# Mutating a Minibinder Against a Bacillales Nucleotidase

The starting design was a 65-residue minibinder with three helices, set against a nucleotidase from Bacillales. All structures and binding effects here were computed, not measured, and may be mistaken.

Target sequence: MIKRRFGIDIDGTVTCPSTFIPYLNKSFQKNLTLDDITDYDLVPFLNTTEEKLNEWMQQYEPIIYSEAPLANGALEVINSWKDEYELYYISARGRHLYEITEKWFQQQGVHYHHIELIGSHNKIEAVKKYGIDIFFEDKYDNACDIAEQCMIPVILFDTPYNRGPIPKNVIRVYNWNEAKQQVEKLLTTTS

Starting binder: MMDYETLEEAREKLKKTLKKWLKYGMKYYGMTKEEVVEAYREYKPGKLSPKVQKVLEELLEEALQ

Predicted complex (target, then binder):
């Protein structure tokens, strides 16, 4: 029997979606909370340019990623899957951050089979290449694009920056326990 | 203090997300354009500065034309 393959985003999915906020507030002199961030693109909230934000991201990503807190429930649910499914972490992080990323997984005790840092938010090619059966995302555009172009279910973790209309095979969940329940439902109905 | 370049960058980011809401709301939820615009307005007023809020209202008016 073919073992099912899960594609799992890292930032905002395995890590806490508020990970960047304390750093952004300090650097851009803001008092933002996660509830204030109603768009993935942060330029409207930071009074900055895309260029300046990108430069800031490159400077601070190593520290932020090495210290990122886990999303609630991620450790327990993901590790319950380690022997049943193949876990592919597919992330927009730059390839140069692989060692920092792998070390973080090891320090947190989160199981992985494959870590793919693709340096792009466009995950379509990776989903097809690895034969991903279910994808887990926090980014609105990625969830919708994967669902439409790859025709697989996508579990979307609710955050203030990903609210909006979604296609039928995108399933909004509010925590990792709900994600586990939806996976069980999906895999039972496909047999 | 917001300068012209920063305000234009904010406008383009808001416009980009509005286009996606229109596409999916109308395609998958059977929403009218007016319904999508109203939902977007109620959702996007987070910690936007007053100048960015005005830009948002201009974008919404343009979308309804």
């Amino acid at each position: 029997m073919i073992k099912r393959r899960f594609g799992i985003d890292i930032d905002g999915t395995v890590t806490c979606p508020s990970t960047f906020i304390p750093y952004l507030n300090k650097s851009f002199q803001k008092n933002l909370t996660l509830d204030d961030i109603t768009d993935y693109d942060l330029v409207p909230f930071l009074n900055t340019t895309e260029e300046k934000l990108n430069e800031w991201m490159q400077q601070y990503e190593p520290i932020i990623y090495s210290e990122a807190p886990l999303a609630n429930g991620a450790l327990e649910v993901i590790n319950s899957w380690k022997d049943e499914y193949e876990l592919y972490y597919i992330s927009a992080r730059g390839r140069h951050l692989y060692e920092i990323t792998e070390k973080w997984f090891q320090q947190q005790g989160v199981h992985y089979h494959h870590i793919e840092l693709i340096g792009s938010h466009n995950k379509i090619e990776a989903v097809k290449k690895y034969g991903i059966d279910i994808f887990f995302e926090d980014k609105y555009d990625n969830a919708c694009d994967i669902a439409e172009q790859c025709m697989i279910p996508v579990i979307l973790f609710d955050t203030p920056y990903n609210r909006g209309p979604i296609p039928k095979n995108v399933i909004r969940v509010y925590n990792w326990n709900e994600a586990k329940q939806q996976v069980e439902k999906l895999l039972t109905t496909t047999s | 203090m917001m300068d012209y370049e920063t305000l234009e960058e904010a406008r383009e980011k808001l416009k980009k997300t509005l286009k996606k809401w229109l596409k999916y709301g109308m395609k998958y939820y059977g929403m009218t354009k007016e319904e999508v615009v109203e939902a977007y307005r109620e959702y996007k007023p987070g910690k936007l500065s007053p100048k960015v809020q005005k830009v948002l209202e201009e974008l919404l008016e343009e979308a309804l034309q």

The binder's first helix ran from the target's Pro44 and Asp39, past Tyr140, to Pro165 and Pro167. Its second helix and the following loop lay beside target Thr38 and Asp36. Each step was compared with the parent, the best design up to that point.

## Tyr29Thr + Tyr43Gln + Val52Pro

Binder Tyr29 rested on target Pro165 and hydrogen-bonded to the Ile166 backbone. Binder Tyr43 bonded to the backbones of Thr38, Pro160 and Arg163, while Val52 touched Pro44. Replacing all three was predicted to weaken binding greatly. No reliable placement emerged. Losing two rings and putting proline in a helix could each have contributed.

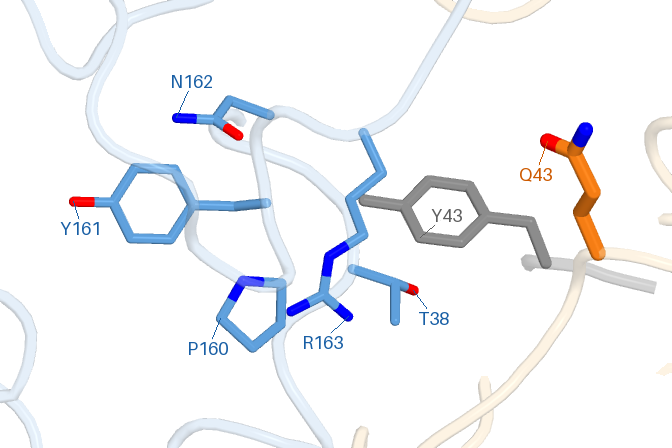
Tyr43Gln overlaid on the parent's pose near target Thr38 and Pro160 to Arg163, with the old side chain gray, the new orange and target residues blue. In every panel, a dashed line is a polar contact in that particular model; the text goes by what most predictions agree on, which may be fewer bonds.

## Lys20Asp

Lys20, in the binder's first helix, lay against target Tyr140 and Asp141. Aspartate here was expected to hurt badly. The model could not place the variant with confidence, plausibly because a negative charge now faced the acidic Asp141.

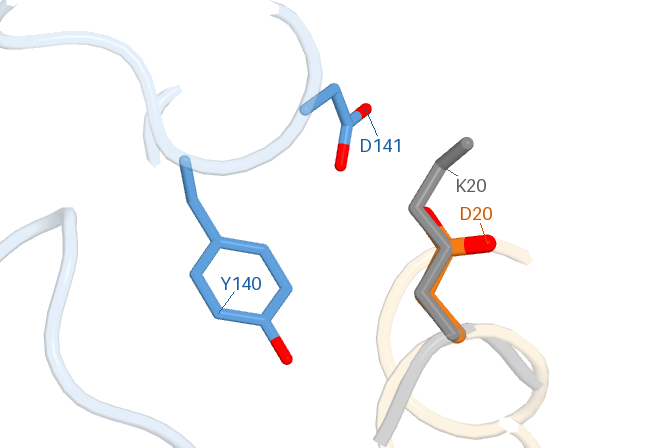
Lys20Asp overlaid on the parent's pose beside target Tyr140 and Asp141.

## Lys20Gln + Tyr29Asn + Val52Ile

This step altered the binder's contacts with target Tyr140 and Asp141 (Lys20), Pro165 and Ile166 (Tyr29), and Pro44 (Val52). The combination was predicted to weaken binding. The binder sat differently, with Gln20 bonding to the Thr38 and Pro160 backbones, Asn29 only grazing the target and Ile52 making no lasting contact. No single mutation could be blamed.

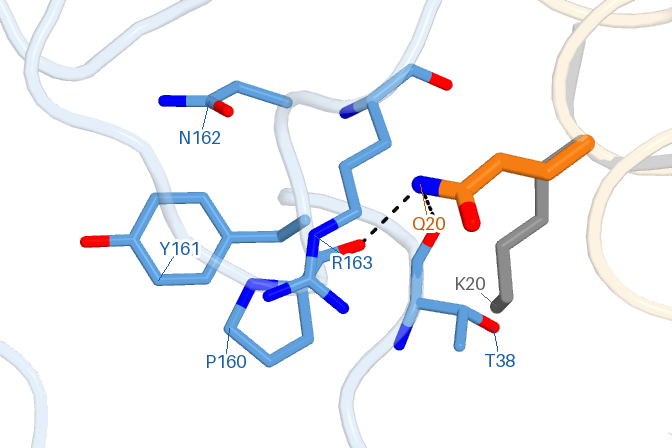
Lys20Gln near target Thr38 and Pro160 to Arg163, with the parent overlaid on the new pose.

## Leu14Val

Leu14, in the binder's first helix, leaned on target Pro44. Shortening it to valine left predicted binding about the same, and the parent stayed. Val14 lost that contact, and binder Thr6 and Glu9 lost theirs with target Asn47 to Thr49, suggesting that these contributed little.

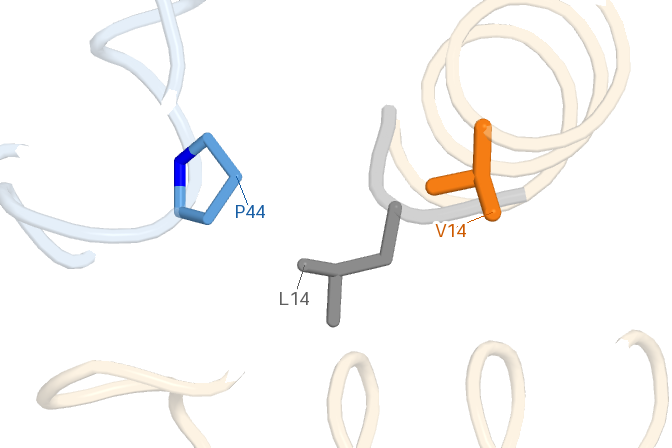
Leu14Val beside target Pro44.

## Tyr43Trp

Binder Tyr43 was hydrogen-bonded to the target backbone at Thr38, Pro160 and Arg163. Tryptophan was expected neither to help nor to hurt, and was not kept. It lay against Arg163 without those bonds, while binder Lys44 and Lys47 gained backbone bonds to Thr38 and Asp36, perhaps compensating.

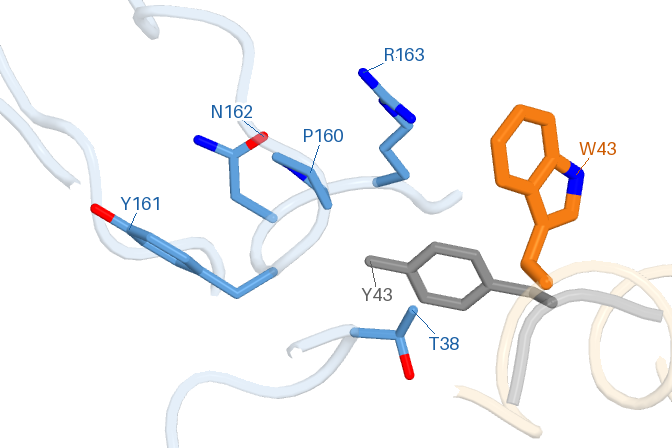
Tyr43Trp near target Thr38 and Pro160 to Arg163.

## Met2Phe + Leu14Tyr + Thr17Glu

Met2, in the binder's N-terminal tail, had no regular partner. In the first helix, Leu14 touched target Pro44 and Thr17 hydrogen-bonded to Asp39. Together the mutations were predicted to strengthen binding, and this variant became the parent.

Tyr14 now bonded to Asp39, while Phe2 and Glu17 made no persistent contacts. Binder Lys13 gained salt bridges to Asp39 and Asp41. Better pairing with this acidic loop may explain the gain, though no mutation was isolated.

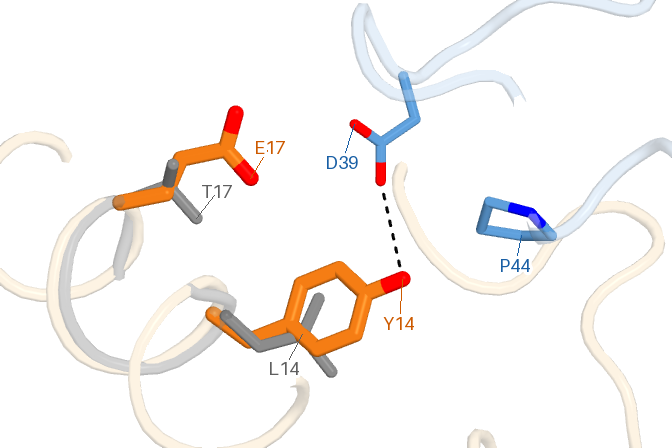
Leu14Tyr + Thr17Glu near target Asp39 and Pro44, with the earlier binder overlaid on the new pose.

## Lys13Tyr

Lys13, in the binder's first helix, bridged target Asp39 and Asp41. Tyrosine was predicted to weaken binding severely. No dependable pose remained, probably because a bulky neutral ring could not replace a positive charge between two carboxylates.

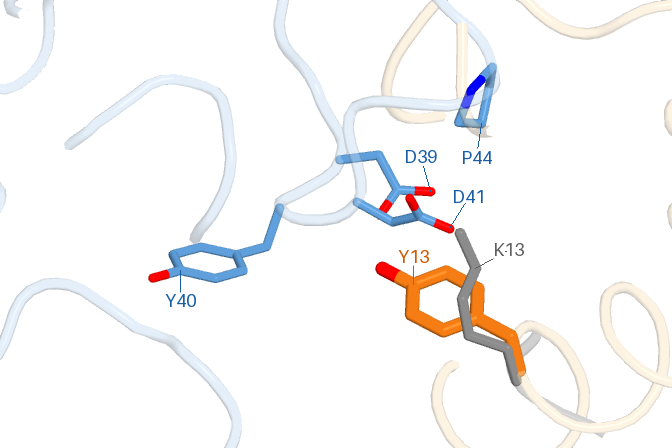
Lys13Tyr overlaid on the parent's pose near target Asp39, Tyr40, Asp41 and Pro44.

## Lys44Ser

The binder's loop residue Lys44 formed a salt bridge with target Asp39 and a hydrogen bond to the Thr38 backbone. The change to serine was expected to hurt a great deal. Ser44 lost both partners and the pose shifted. Short and uncharged, serine presumably could not hold this loop against the target.

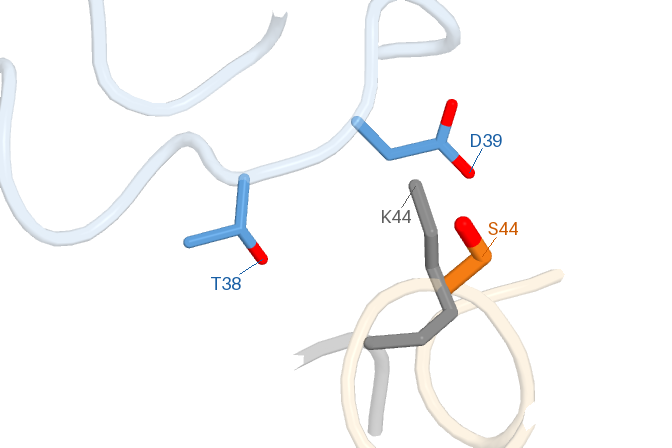
Lys44Ser beside target Thr38 and Asp39.

## Asp3Gly

Asp3, in the binder's tail, only brushed target Val43, Thr48 and Thr49. Glycine was expected to help, and it was carried forward.

The pose shifted, bringing Gly3 lightly against target Tyr40, Asp41 and Leu42. Binder Phe2 now packed against Phe20 and Leu42, and Glu17 against Tyr140, although Lys13 lost its bridge to Asp41. Removing a negative charge and freeing the backbone probably let the tail carry Phe2 to hydrophobic partners.

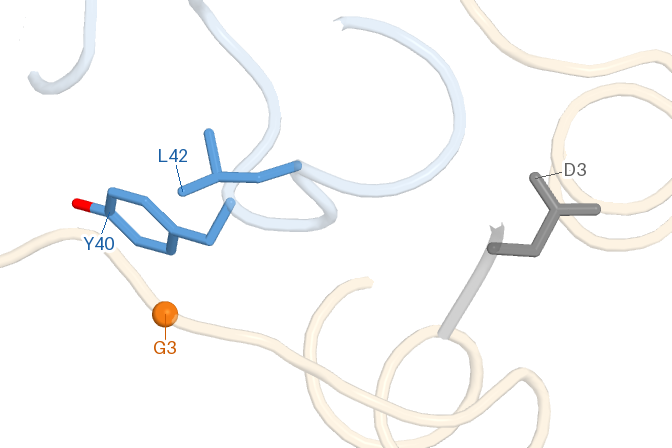
Asp3Gly near target Tyr40 and Leu42, with the earlier binder overlaid on the new pose.

## Glu17Leu

Glu17, in the binder's first helix, lay against target Tyr140. With leucine there, binding was predicted to weaken. Leu17 still touched Tyr140, but binder Lys20 lost its salt bridge to Asp141. Glutamate, one helical turn away, may have helped position that lysine.

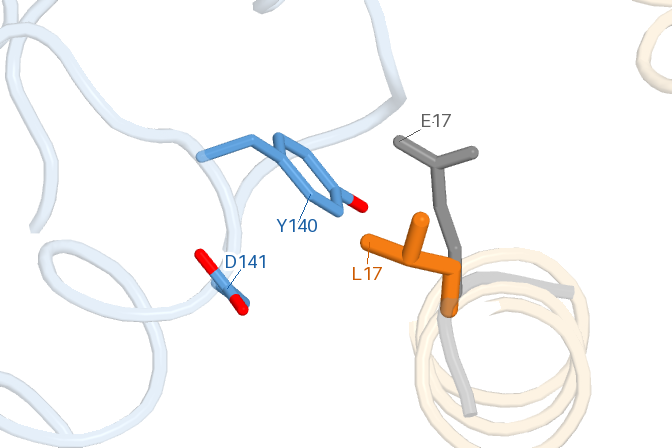
Glu17Leu beside target Tyr140 and Asp141.

## Lys47Arg

The binder's loop residue Lys47 touched target Phe45 and formed a salt bridge with Asp36. Arginine made no appreciable difference to predicted binding, so lysine stayed. The contacts were preserved, suggesting that either long, positive side chain suited the site.

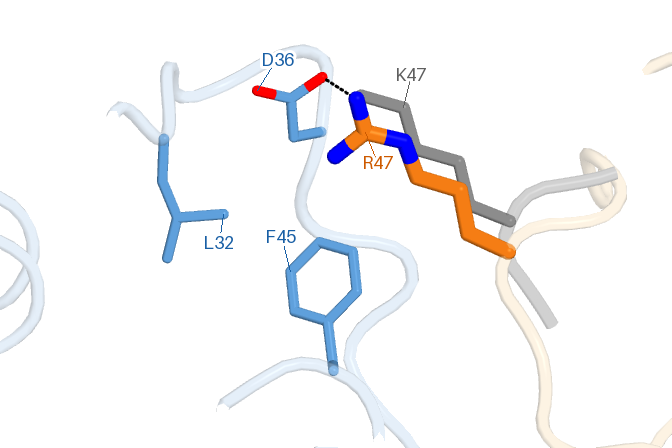
Lys47Arg near target Leu32, Asp36 and Phe45.

## Lys20Arg + Gly25Asn + Tyr43Phe

Binder Lys20 now paired with target Asp141 and Asp145 and touched Tyr140 and Cys144. Gly25, in the same helix, skimmed Pro165, and Tyr43 bonded to the backbone from Pro160 to Asn162. This trio was expected to hurt substantially.

Arg20 kept both salt bridges and added Glu148, but left Tyr140. Asn25 still skimmed Pro165, and Phe43 lay on Arg163. Binder Trp21 also lost Tyr140, and Lys23 lost its bridge to Glu148. The first helix may have seated less well despite the added charge pairing.

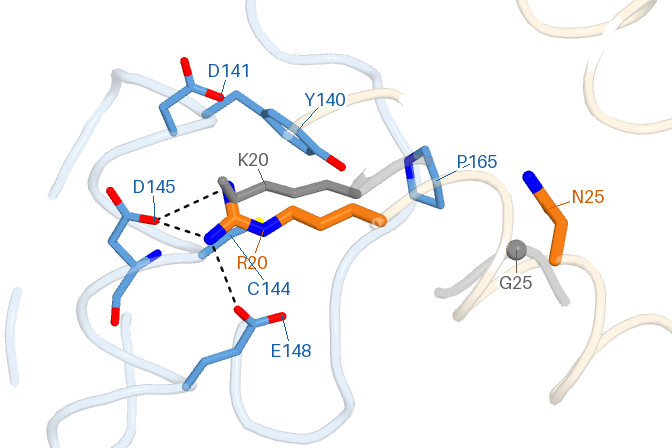
Lys20Arg + Gly25Asn near target Tyr140, Asp141, Cys144, Asp145, Glu148 and Pro165.

## Lys20Ile

Binder Lys20 combined packing around target Tyr140 and Cys144 with salt bridges to Asp141 and Asp145. Isoleucine was predicted to weaken binding sharply. It kept the packing but neither bridge, and binder Tyr29 lost its bond to Ile166. Although binder Lys16 picked up Asp145, the site appeared to need a charge at position 20 itself.

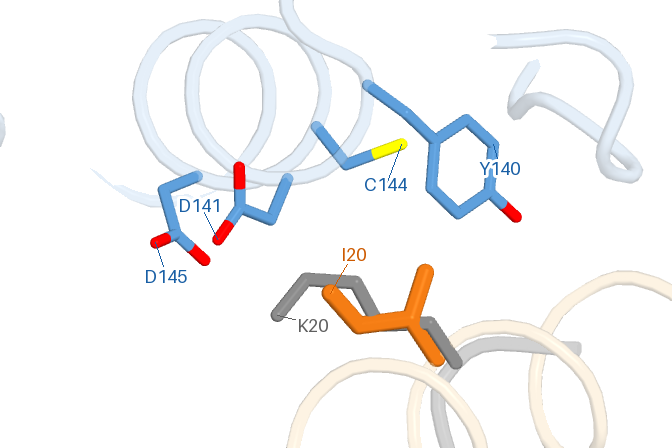
Lys20Ile near target Tyr140, Asp141, Cys144 and Asp145.

## Tyr43Phe

Binder Tyr43 touched target Tyr161 and bonded to the backbone from Pro160 to Asn162. Removing its hydroxyl left predicted binding essentially level, and tyrosine was retained. Phe43 packed against Tyr161 and Arg163, so, as with tryptophan, an aromatic ring seemed sufficient. This pointed to Lys20Arg, Gly25Asn or their combination with Phe43 as the source of the trio's loss.

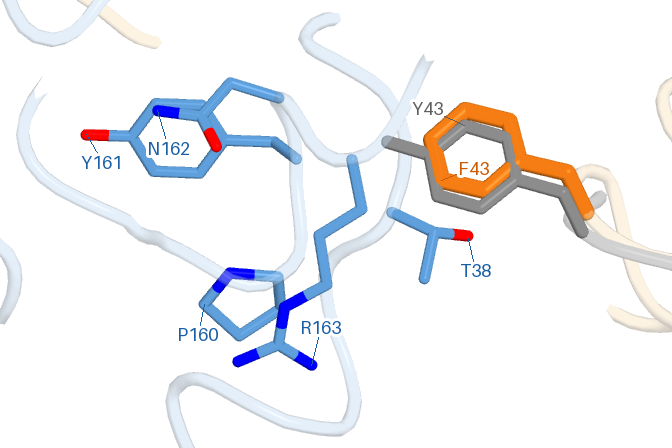
Tyr43Phe near target Thr38 and Pro160 to Arg163.

## Tyr24Leu

Tyr24, in the binder's first helix, covered target Cys144, Glu148 and Pro165 to Pro167, and hydrogen-bonded to Glu148. Leucine was expected to hurt heavily. It kept Cys144 and both prolines but lost Ile166 and Glu148. The site probably needed tyrosine's broad ring, its polar tip or both.

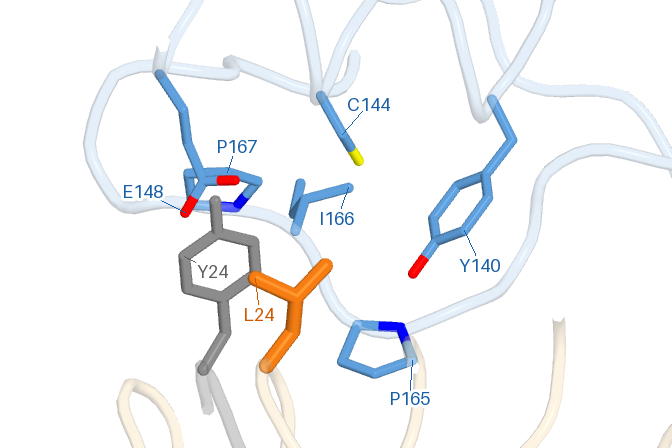
Tyr24Leu near target Tyr140, Cys144, Glu148 and Pro165 to Pro167.

## Glu5Tyr

Glu5, in the binder's tail, touched target Asp41 and lay close to the similarly charged Asp39. Tyrosine was predicted to strengthen binding, and it was adopted.

Tyr5 packed against Tyr40 and Asp41, and its backbone bonded to Asp41. Binder Met1 gained contact with Asp11, and Phe2 with Tyr40 and Tyr161. Relief of charge repulsion and new aromatic packing likely settled the tail.

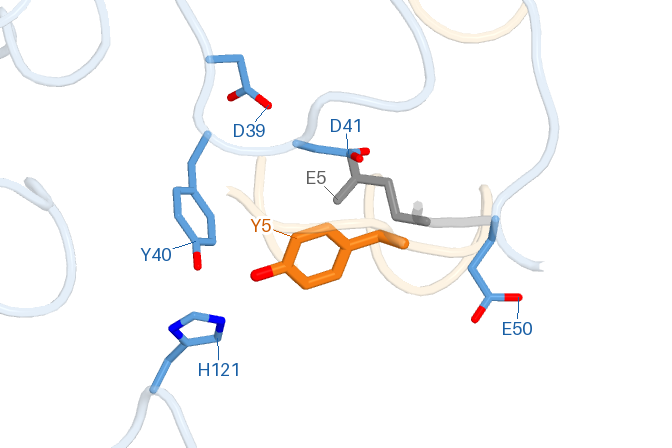
Glu5Tyr near target Asp39, Tyr40, Asp41, Glu50 and His121.

## The resulting design

The best design carried Met2Phe + Asp3Gly + Glu5Tyr + Leu14Tyr + Thr17Glu. Its interface was modelled with confidence, and it was predicted to bind far more strongly than the starting design.

Final binder: MFGYYTLEEAREKYKKELKKWLKYGMKYYGMTKEEVVEAYREYKPGKLSPKVQKVLEELLEEALQ

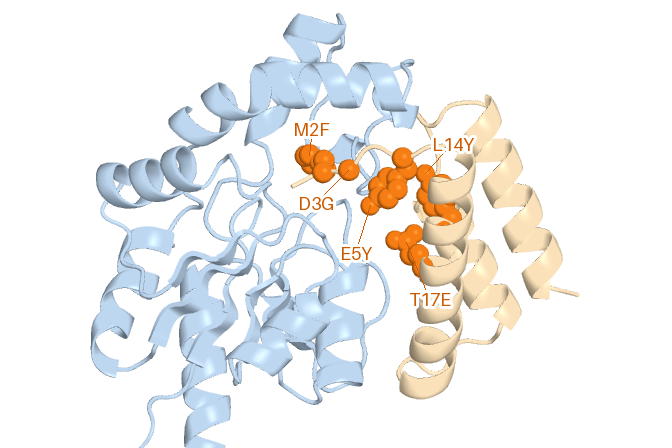
The final complex, with the target pale blue, the binder pale orange and the side chains that differ from the start as orange spheres.

## What the predictions favor

The predictions favored positive charges facing the target's acidic patches: binder Lys13 and Lys44 at Asp39, and Lys20 at Asp141 and Asp145. Single mutations removing any of these charges were very costly. Position 47, facing Asp36, accepted lysine or arginine.

Aromatic residues supplied much of the packing. Binder Tyr24 was preferred over leucine between target Glu148 and Pro165, flanked by Trp21 and Tyr29, which were never tested alone. Position 43 tolerated tyrosine, phenylalanine or tryptophan.

The binder's tail did best with Gly3 and Tyr5, its backbone bonding along target Tyr40 to Leu42 and Phe2 nestling among Phe20, Ile37, Tyr40, Leu42 and Tyr161. The predictions argued against acidic residues at binder positions 3, 5 and 20, though not everywhere, since Glu17 outperformed leucine despite lying near target aspartates.